A surface made of nonpolar side chains and an accessible β-strand poses a double problem: a binder must cover the greasy groups closely while supplying hydrogen-bond partners for the backbone it buries. Such a site, on a nucleotidyltransferase-like protein from Sphingobacteriaceae, was the target for a 63-residue minibinder. All structures and outcomes here are model predictions, so experiments might show different effects on binding.

Target sequence: MNTLTHLPQKKQEQLAEIVDIICNIADPAMVILFGSHTSDKWVEDEYEERGATYSYISDYDILVVLPEGDREKENEIASKIENKTLKYKNDVSPIVHSFNYVNKGTRNGTVLLS

Starting binder: QLFFSAEAIREFLKRILRPLLREARERGERRAEETVALAFYKEPSGNYKGLIFRIPVSELEEQ

Modelled complex:
Amino acid sequence: MNTLTHLPQKKQEQLAEIVDIICNIADPAMVILFGSHTSDKWVEDEYEERGATYSYISDYDILVVLPEGDREKENEIASKIENKTLKYKNDVSPIVHSFNYVNKGTRNGTVLLS
Amino acid sequence: QLFFSAEAIREFLKRILRPLLREARERGERRAEETVALAFYKEPSGNYKGLIFRIPVSELEEQ
């Protein structure tokens, strides 16, 4: 199922590439897109002022969920993802959390998806 | 080994998104809008499955 059909095809391809990069770095349990790119509210503007080019471009807001890890591992993975995604015009600022964070709010520590 | 329920994912999203909403409000940047999340997870088959979560801002404000 392709849940990105609301986006231009170029963005669909870019996000697929970003997800592949994240999967190679982190082997995550889940990758979550949120923010402006989940709707049509994203912005990409460019303008010039006094010979300099300026741009305003919405980020890809991505949350990466690890099966296990601690804060040090989470930060390490976030840095690796940022480094591997610098080539994109849209900033990729991943938020990385483990299921330990989620399990603090549940009794049995295991998340079942149905 | 890990199993995800839609309810557990939704509660996880709320826990992660609350501080992000607070930080955005403190910076005076983008106002909180409807929060939508598209979750992609890897099934045992190796394929990704997508789920859509719609989380009203009111749920993020600690009811």

At the start, the binder's first strand paired with the target's backbone at Val31 and Leu33. Its first helix covered a nonpolar patch including the target's Met30, Ile32, Phe34 and Val102. Each trial was compared with the parent, the best design up to that point.

The first trial put leucine in place of Ile52, on the binder's second strand, and predicted binding was unchanged. Isoleucine had no consistent contact with the target. The variant could not be placed with confidence, leaving the role of leucine unclear. The starting design remained the parent.

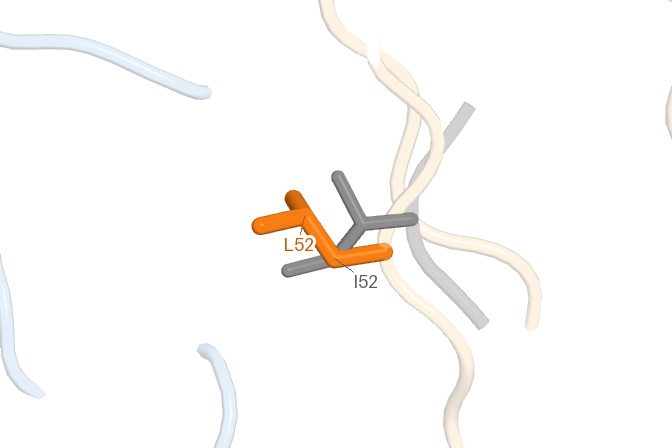
Leucine in place of Ile52, with the old side chain gray and the new one orange; target residues, blue in these close-ups, are too distant to appear here. In every panel, a dashed line is a polar contact in that particular model; the description keeps to bonds found in a majority of the models.

Tyrosine in place of Glu33, in a binder loop, also left predicted binding about level. The glutamate had no regular partner on the target, and the variant's binding geometry was uncertain. Trading a charge for an aromatic ring brought no evident benefit, and the change was dropped.

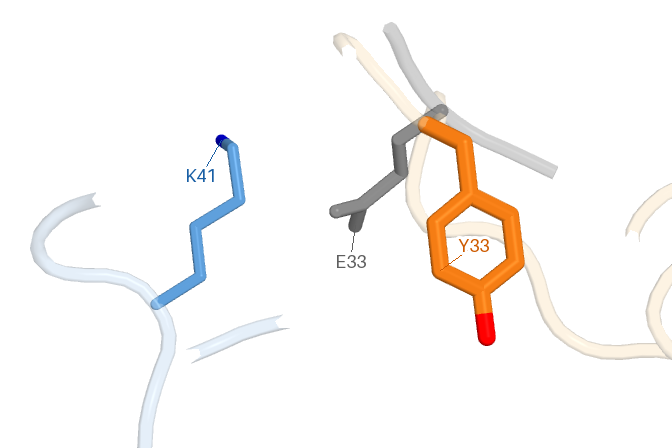
Tyrosine in place of Glu33, shown with the target's Lys41.

Next came methionine in place of Phe3, in the binder's opening loop, with phenylalanine in place of Leu38, on its first strand. The modelled interaction was about as strong as before. Position 3 exchanged a backbone hydrogen bond to the target's Val111 for contact with Leu113. Phe38 kept leucine's contacts with the target's Leu33 and Thr38 and added Thr3, Leu4 and His6. Gains and losses may have cancelled, and neither change was kept.

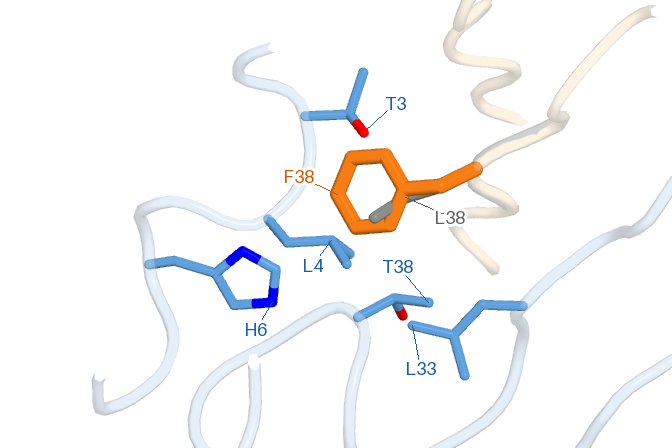
Phenylalanine in place of Leu38, with the target's Thr3, Leu4, His6, Leu33 and Thr38.

Tried alone, phenylalanine in place of Leu38 again made no real difference to predicted binding. This time no reliable arrangement of the complex emerged, so the ring's wider reach could not be confirmed. Leucine stayed.

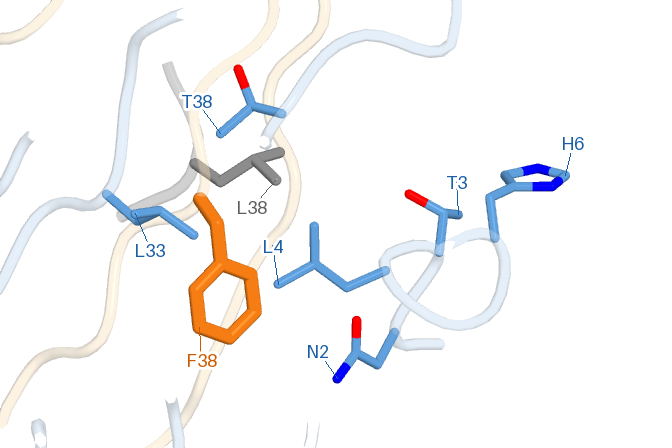
Phenylalanine in place of Leu38, amid the target's Asn2, Thr3, Leu4, His6, Leu33 and Thr38.

Glutamate in place of Ala6, in the first helix, together with valine in place of Phe40, on the first strand, was predicted to boost binding. Neither residue at position 6 engaged the target consistently. Position 40 kept its backbone bond to the target's Val31, but its side chain now met Met1 and Val19 instead of Leu4. The binder's Lys42 gained a backbone bond to the target's Ala29, and its Tyr48 formed hydrogen bonds to Asp27 and the backbone of Pro28, while binder Leu20 lost the target's Ile95.

Valine is compact and suits strands, so it may have let the chains pair more closely, although its effect was not separated from the glutamate's. Both changes were carried forward.

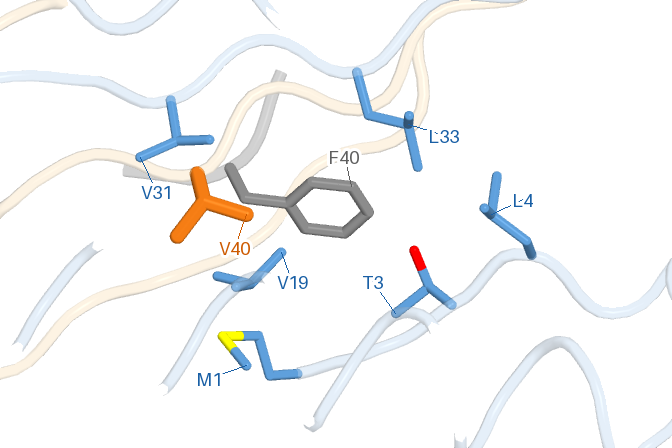
Valine in place of Phe40, with the target's Met1, Thr3, Leu4, Val19, Val31 and Leu33.

With phenylalanine in place of Leu2, in the opening loop, predicted binding held steady. Both side chains lay against the target's Pro67 and Phe99, but only leucine also met Ala29. The extra bulk apparently offered nothing, and the parent stood.

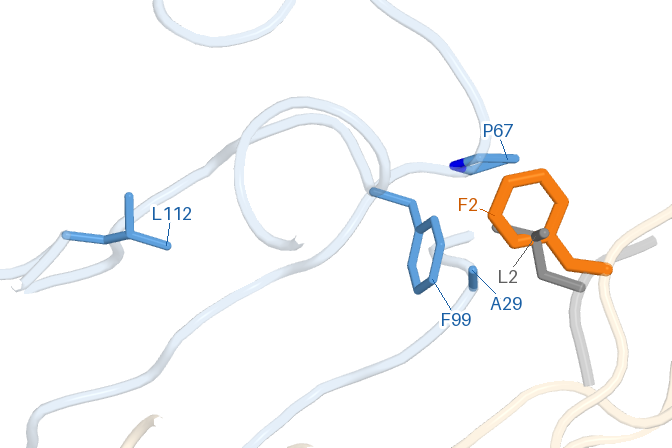
Phenylalanine in place of Leu2, near the target's Ala29, Pro67, Phe99 and Leu112.

Tyrosine in place of Leu38 made the modelled interaction stronger, and this design became the parent. Like leucine, tyrosine touched the target's Leu4 and shared a backbone bond with Leu33. Elsewhere, the binder's Leu2 picked up the target's Leu113. These contacts hardly explain the gain, and aromaticity alone is a doubtful reason, since phenylalanine had been neutral in an earlier parent.

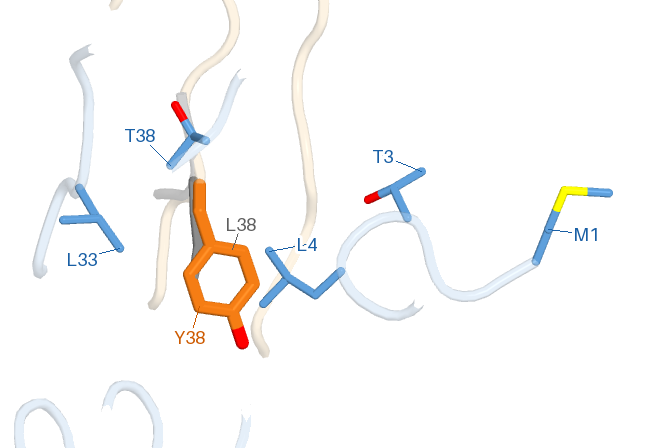
Tyrosine in place of Leu38, with the target's Met1, Thr3, Leu4, Leu33 and Thr38.

Leucine in place of Ile52 was then tried on this parent, and predicted binding was improved. Isoleucine by now rested against the target's Thr3 and Leu4; leucine met Asn2 and Thr3 and made a backbone hydrogen bond with Asn2. The binder's Leu51 also reached Asn2, though its Leu17 lost the target's Phe34. Leucine branches farther from the backbone, which perhaps let the strand approach the target's N-terminus. The change was kept, and its earlier neutrality suggests that the benefit depended on its surroundings.

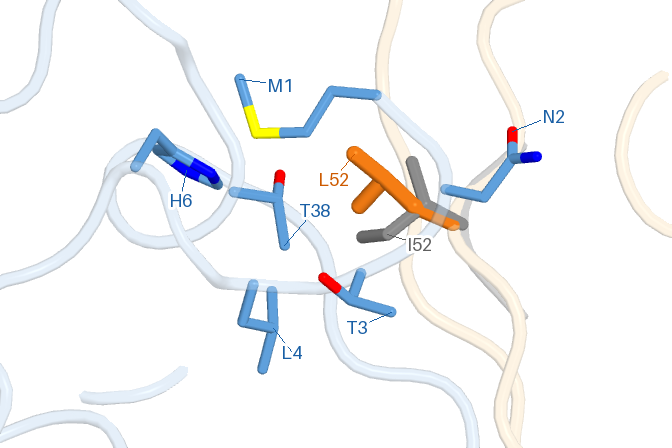
Leucine in place of Ile52, with the target's Met1, Asn2, Thr3, Leu4, His6 and Thr38.

Tryptophan in place of Ala39, on the first strand, plus leucine in place of Tyr48, on the second, was predicted to diminish binding sharply. Alanine had only grazed the target's Val31 and Ile32, while tyrosine had covered Cys23 and Pro28 and hydrogen-bonded to the Pro28 backbone. The variant had no dependable modelled position. Crowding by tryptophan or loss of tyrosine's ring and hydroxyl could be responsible, and both changes were discarded.

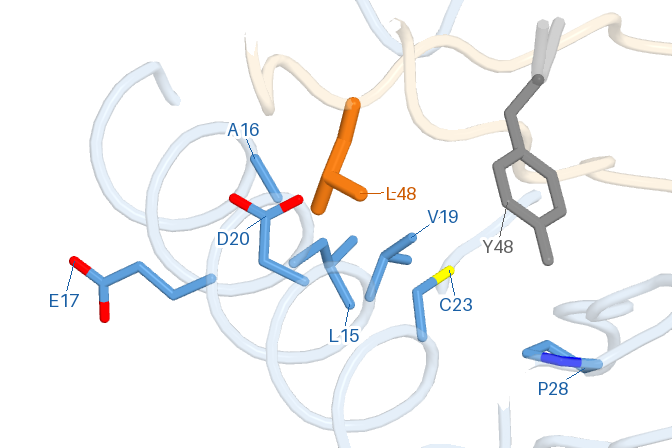
Leucine in place of Tyr48, with the variant laid onto the parent's pose near the target's Val19, Asp20, Cys23 and Pro28.

Aspartate in place of Ala32, in a binder loop, reduced predicted binding and was not kept. Where alanine had brushed the target's Lys41, aspartate formed a salt bridge with it. Binder Ile16 gained the target's Val102, and binder Leu2 lost Ala29. The contacts do not clearly account for the decline, but a new salt bridge need not help, because both charges must give up some water to form it.

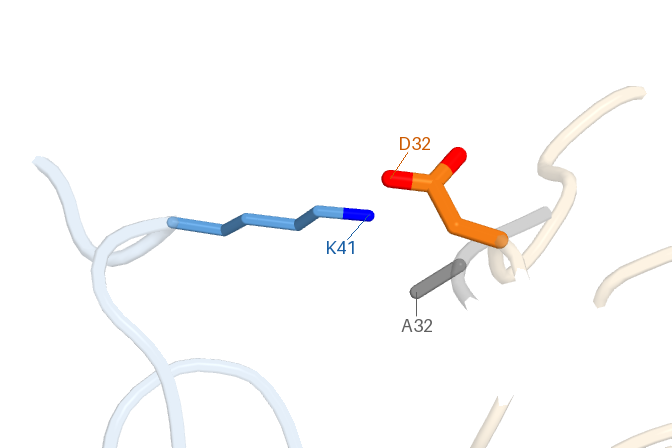
Aspartate in place of Ala32, beside the target's Lys41.

Predicted binding was unchanged by leucine in place of Phe3. In this parent, neither side chain at that loop position held a lasting contact with the target, which probably explains the tolerance. Binder Ile16 and Leu52 gained the target's Val102 and His6, respectively, while binder Phe12 lost Val65. Phenylalanine was retained.

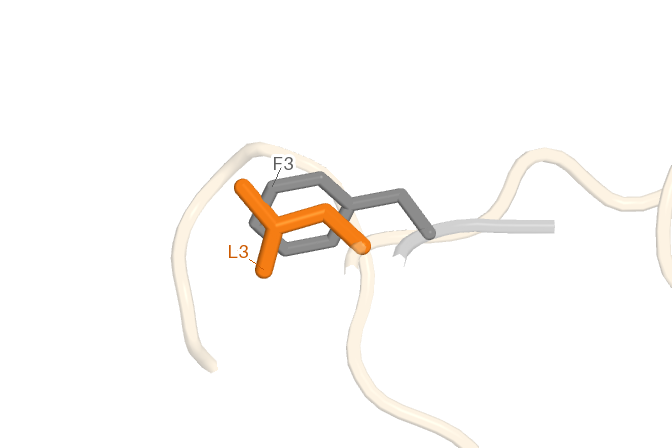
Leucine in place of Phe3, with no target residue near enough to draw.

A variant with phenylalanine in place of Tyr41, on the first strand, and tryptophan in place of Tyr48 was expected to be a much weaker binder. Phe41 settled against the target's Met30, which tyrosine had only skimmed. Trp48 still covered the target's Cys23 and Pro28 but lacked the hydrogen bond to the Pro28 backbone. Binder Phe4 and Leu51 also lost the target's Ala29 and Asn2, respectively. The pair was rejected. Both replacements of Tyr48 removed its hydroxyl, suggesting that this group mattered, though neither was tested alone.

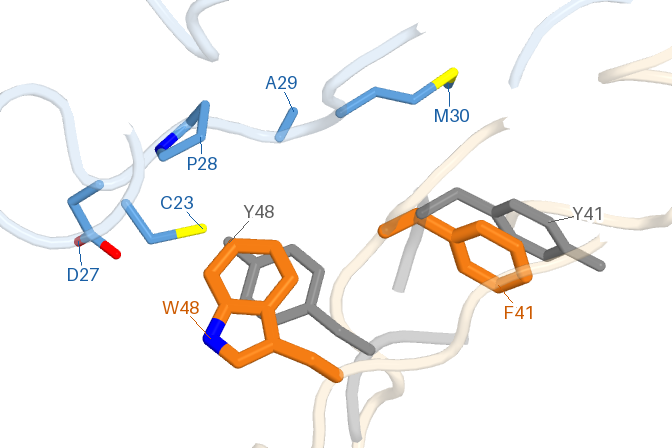
Tryptophan in place of Tyr48 and phenylalanine in place of Tyr41, with the target's Cys23, Asp27, Pro28, Ala29 and Met30.

Valine in place of Leu20, in the first helix, left the modelled interaction much as it was. The shorter side chain gave up the target's Phe34 and made only glancing contact with Leu113, while binder Ile16 gained Val102. Leucine's contact thus seemed dispensable or readily offset. The parent did not change.

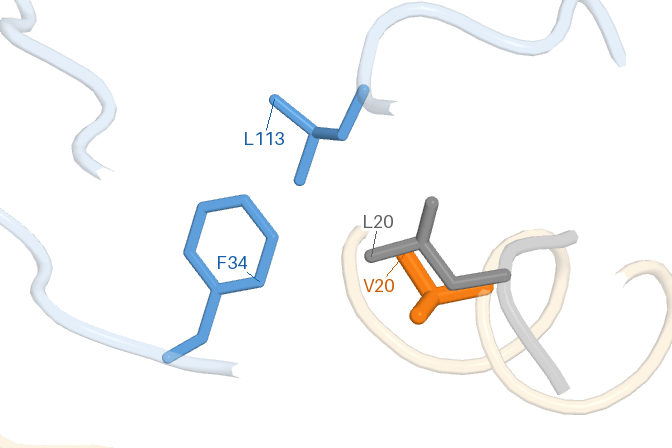
Valine in place of Leu20, with the target's Phe34 and Leu113.

Leucine in place of Ala37, on the first strand, gave what was expected to be a stronger binder. Alanine had scarcely reached the target's Ile32, Leu33 and Thr38, whereas leucine nestled against Ile32 and Phe34, plausibly filling a nonpolar gap. The helix contacts shifted too: binder Phe12 and Leu20 left the target's Ile32 and Phe34, respectively, while binder Ile16 gained Val102 and both Pro19 and Leu20 gained Val111. This became the parent.

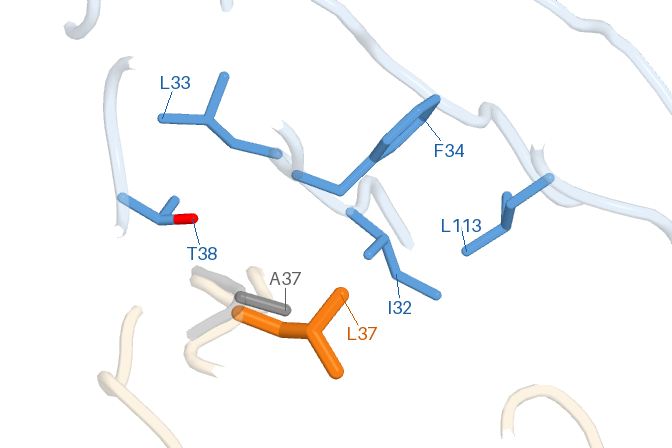
Leucine in place of Ala37, with the target's Ile32, Leu33, Phe34, Thr38 and Leu113.

The modelled interaction got weaker with methionine in place of Phe12, in the first helix, and phenylalanine in place of Leu51, on the second strand. Methionine kept the target's Met30 and Phe99 but lost Val102, while Phe51 made fuller contact with Asn2 than leucine had. A flexible chain may cover the nonpolar patch less well than a ring, but either change could have caused the decline. Neither was adopted.

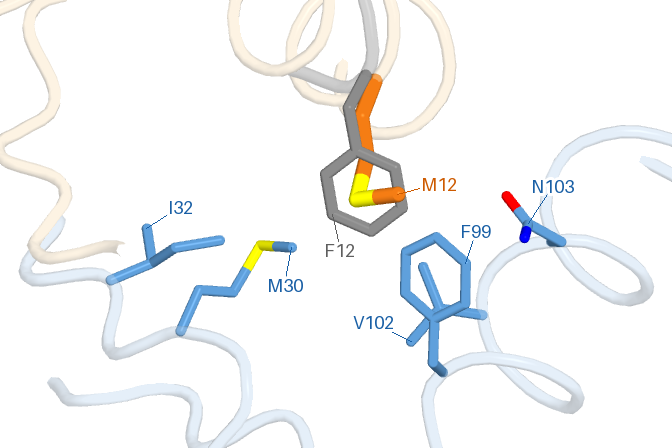
Methionine in place of Phe12, with the target's Met30, Ile32, Phe99, Val102 and Asn103.

Methionine in place of Leu20, combined with aspartate in place of Ala32, improved predicted binding. Methionine kept leucine's contact with the target's Leu113 but not Val111. Aspartate again formed a salt bridge with the target's Lys41, where alanine now had no regular partner. Since aspartate alone had been unfavorable in an earlier parent, the gain could reflect methionine, the altered surroundings or the combination. Both changes were kept.

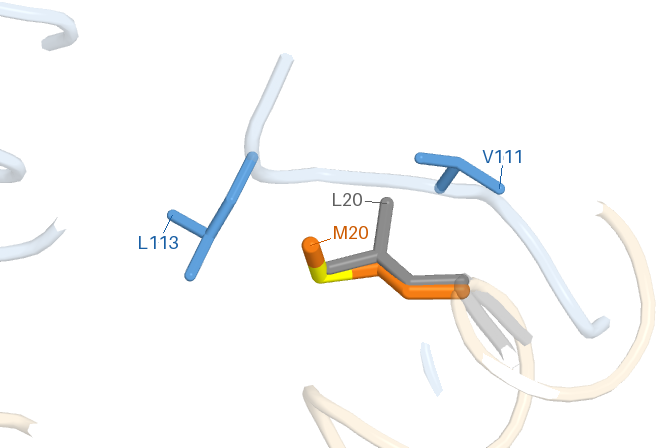
Methionine in place of Leu20, with the target's Val111 and Leu113.

That design was the best overall, with a confidently modelled interface and far stronger predicted binding than the start. It carried Glu6, Met20, Asp32, Leu37, Tyr38, Val40 and Leu52.

Final binder: QLFFSEEAIREFLKRILRPMLREARERGERRDEETVLYAVYKEPSGNYKGLLFRIPVSELEEQ

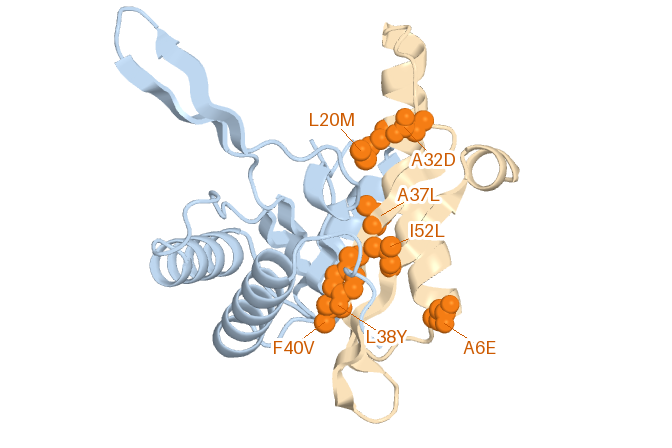
The final complex, with the target pale blue, the binder pale orange and side chains that differ from the start as orange spheres.

The predictions favor a binder strand paired with the target's Val31 and Leu33, bearing leucine at 37 against Phe34, tyrosine at 38 against Leu4 and Leu33, and probably a compact valine at 40 against Val19. On the second strand they favor Tyr48, with its ring over the target's Cys23 and Pro28 and a hydrogen bond to the backbone. Leucine at 52 helped once that position lay near the target's N-terminus, although its contacts did not persist in the final model.

Nonpolar binder residues at 2, 4, 9, 12, 13, 16, 19 and 20 complete the interface, covering the target's Met30, Ile32, Phe99, Val102, Val111 and Leu113. Binder Asp32 and Lys42 pair with the target's Lys41 and Asp27, but a salt bridge alone was no guarantee of predicted gain. The models advise against replacing Tyr48 or Phe12, or putting a bulky residue at 39, with the caution that each was tested only alongside another change.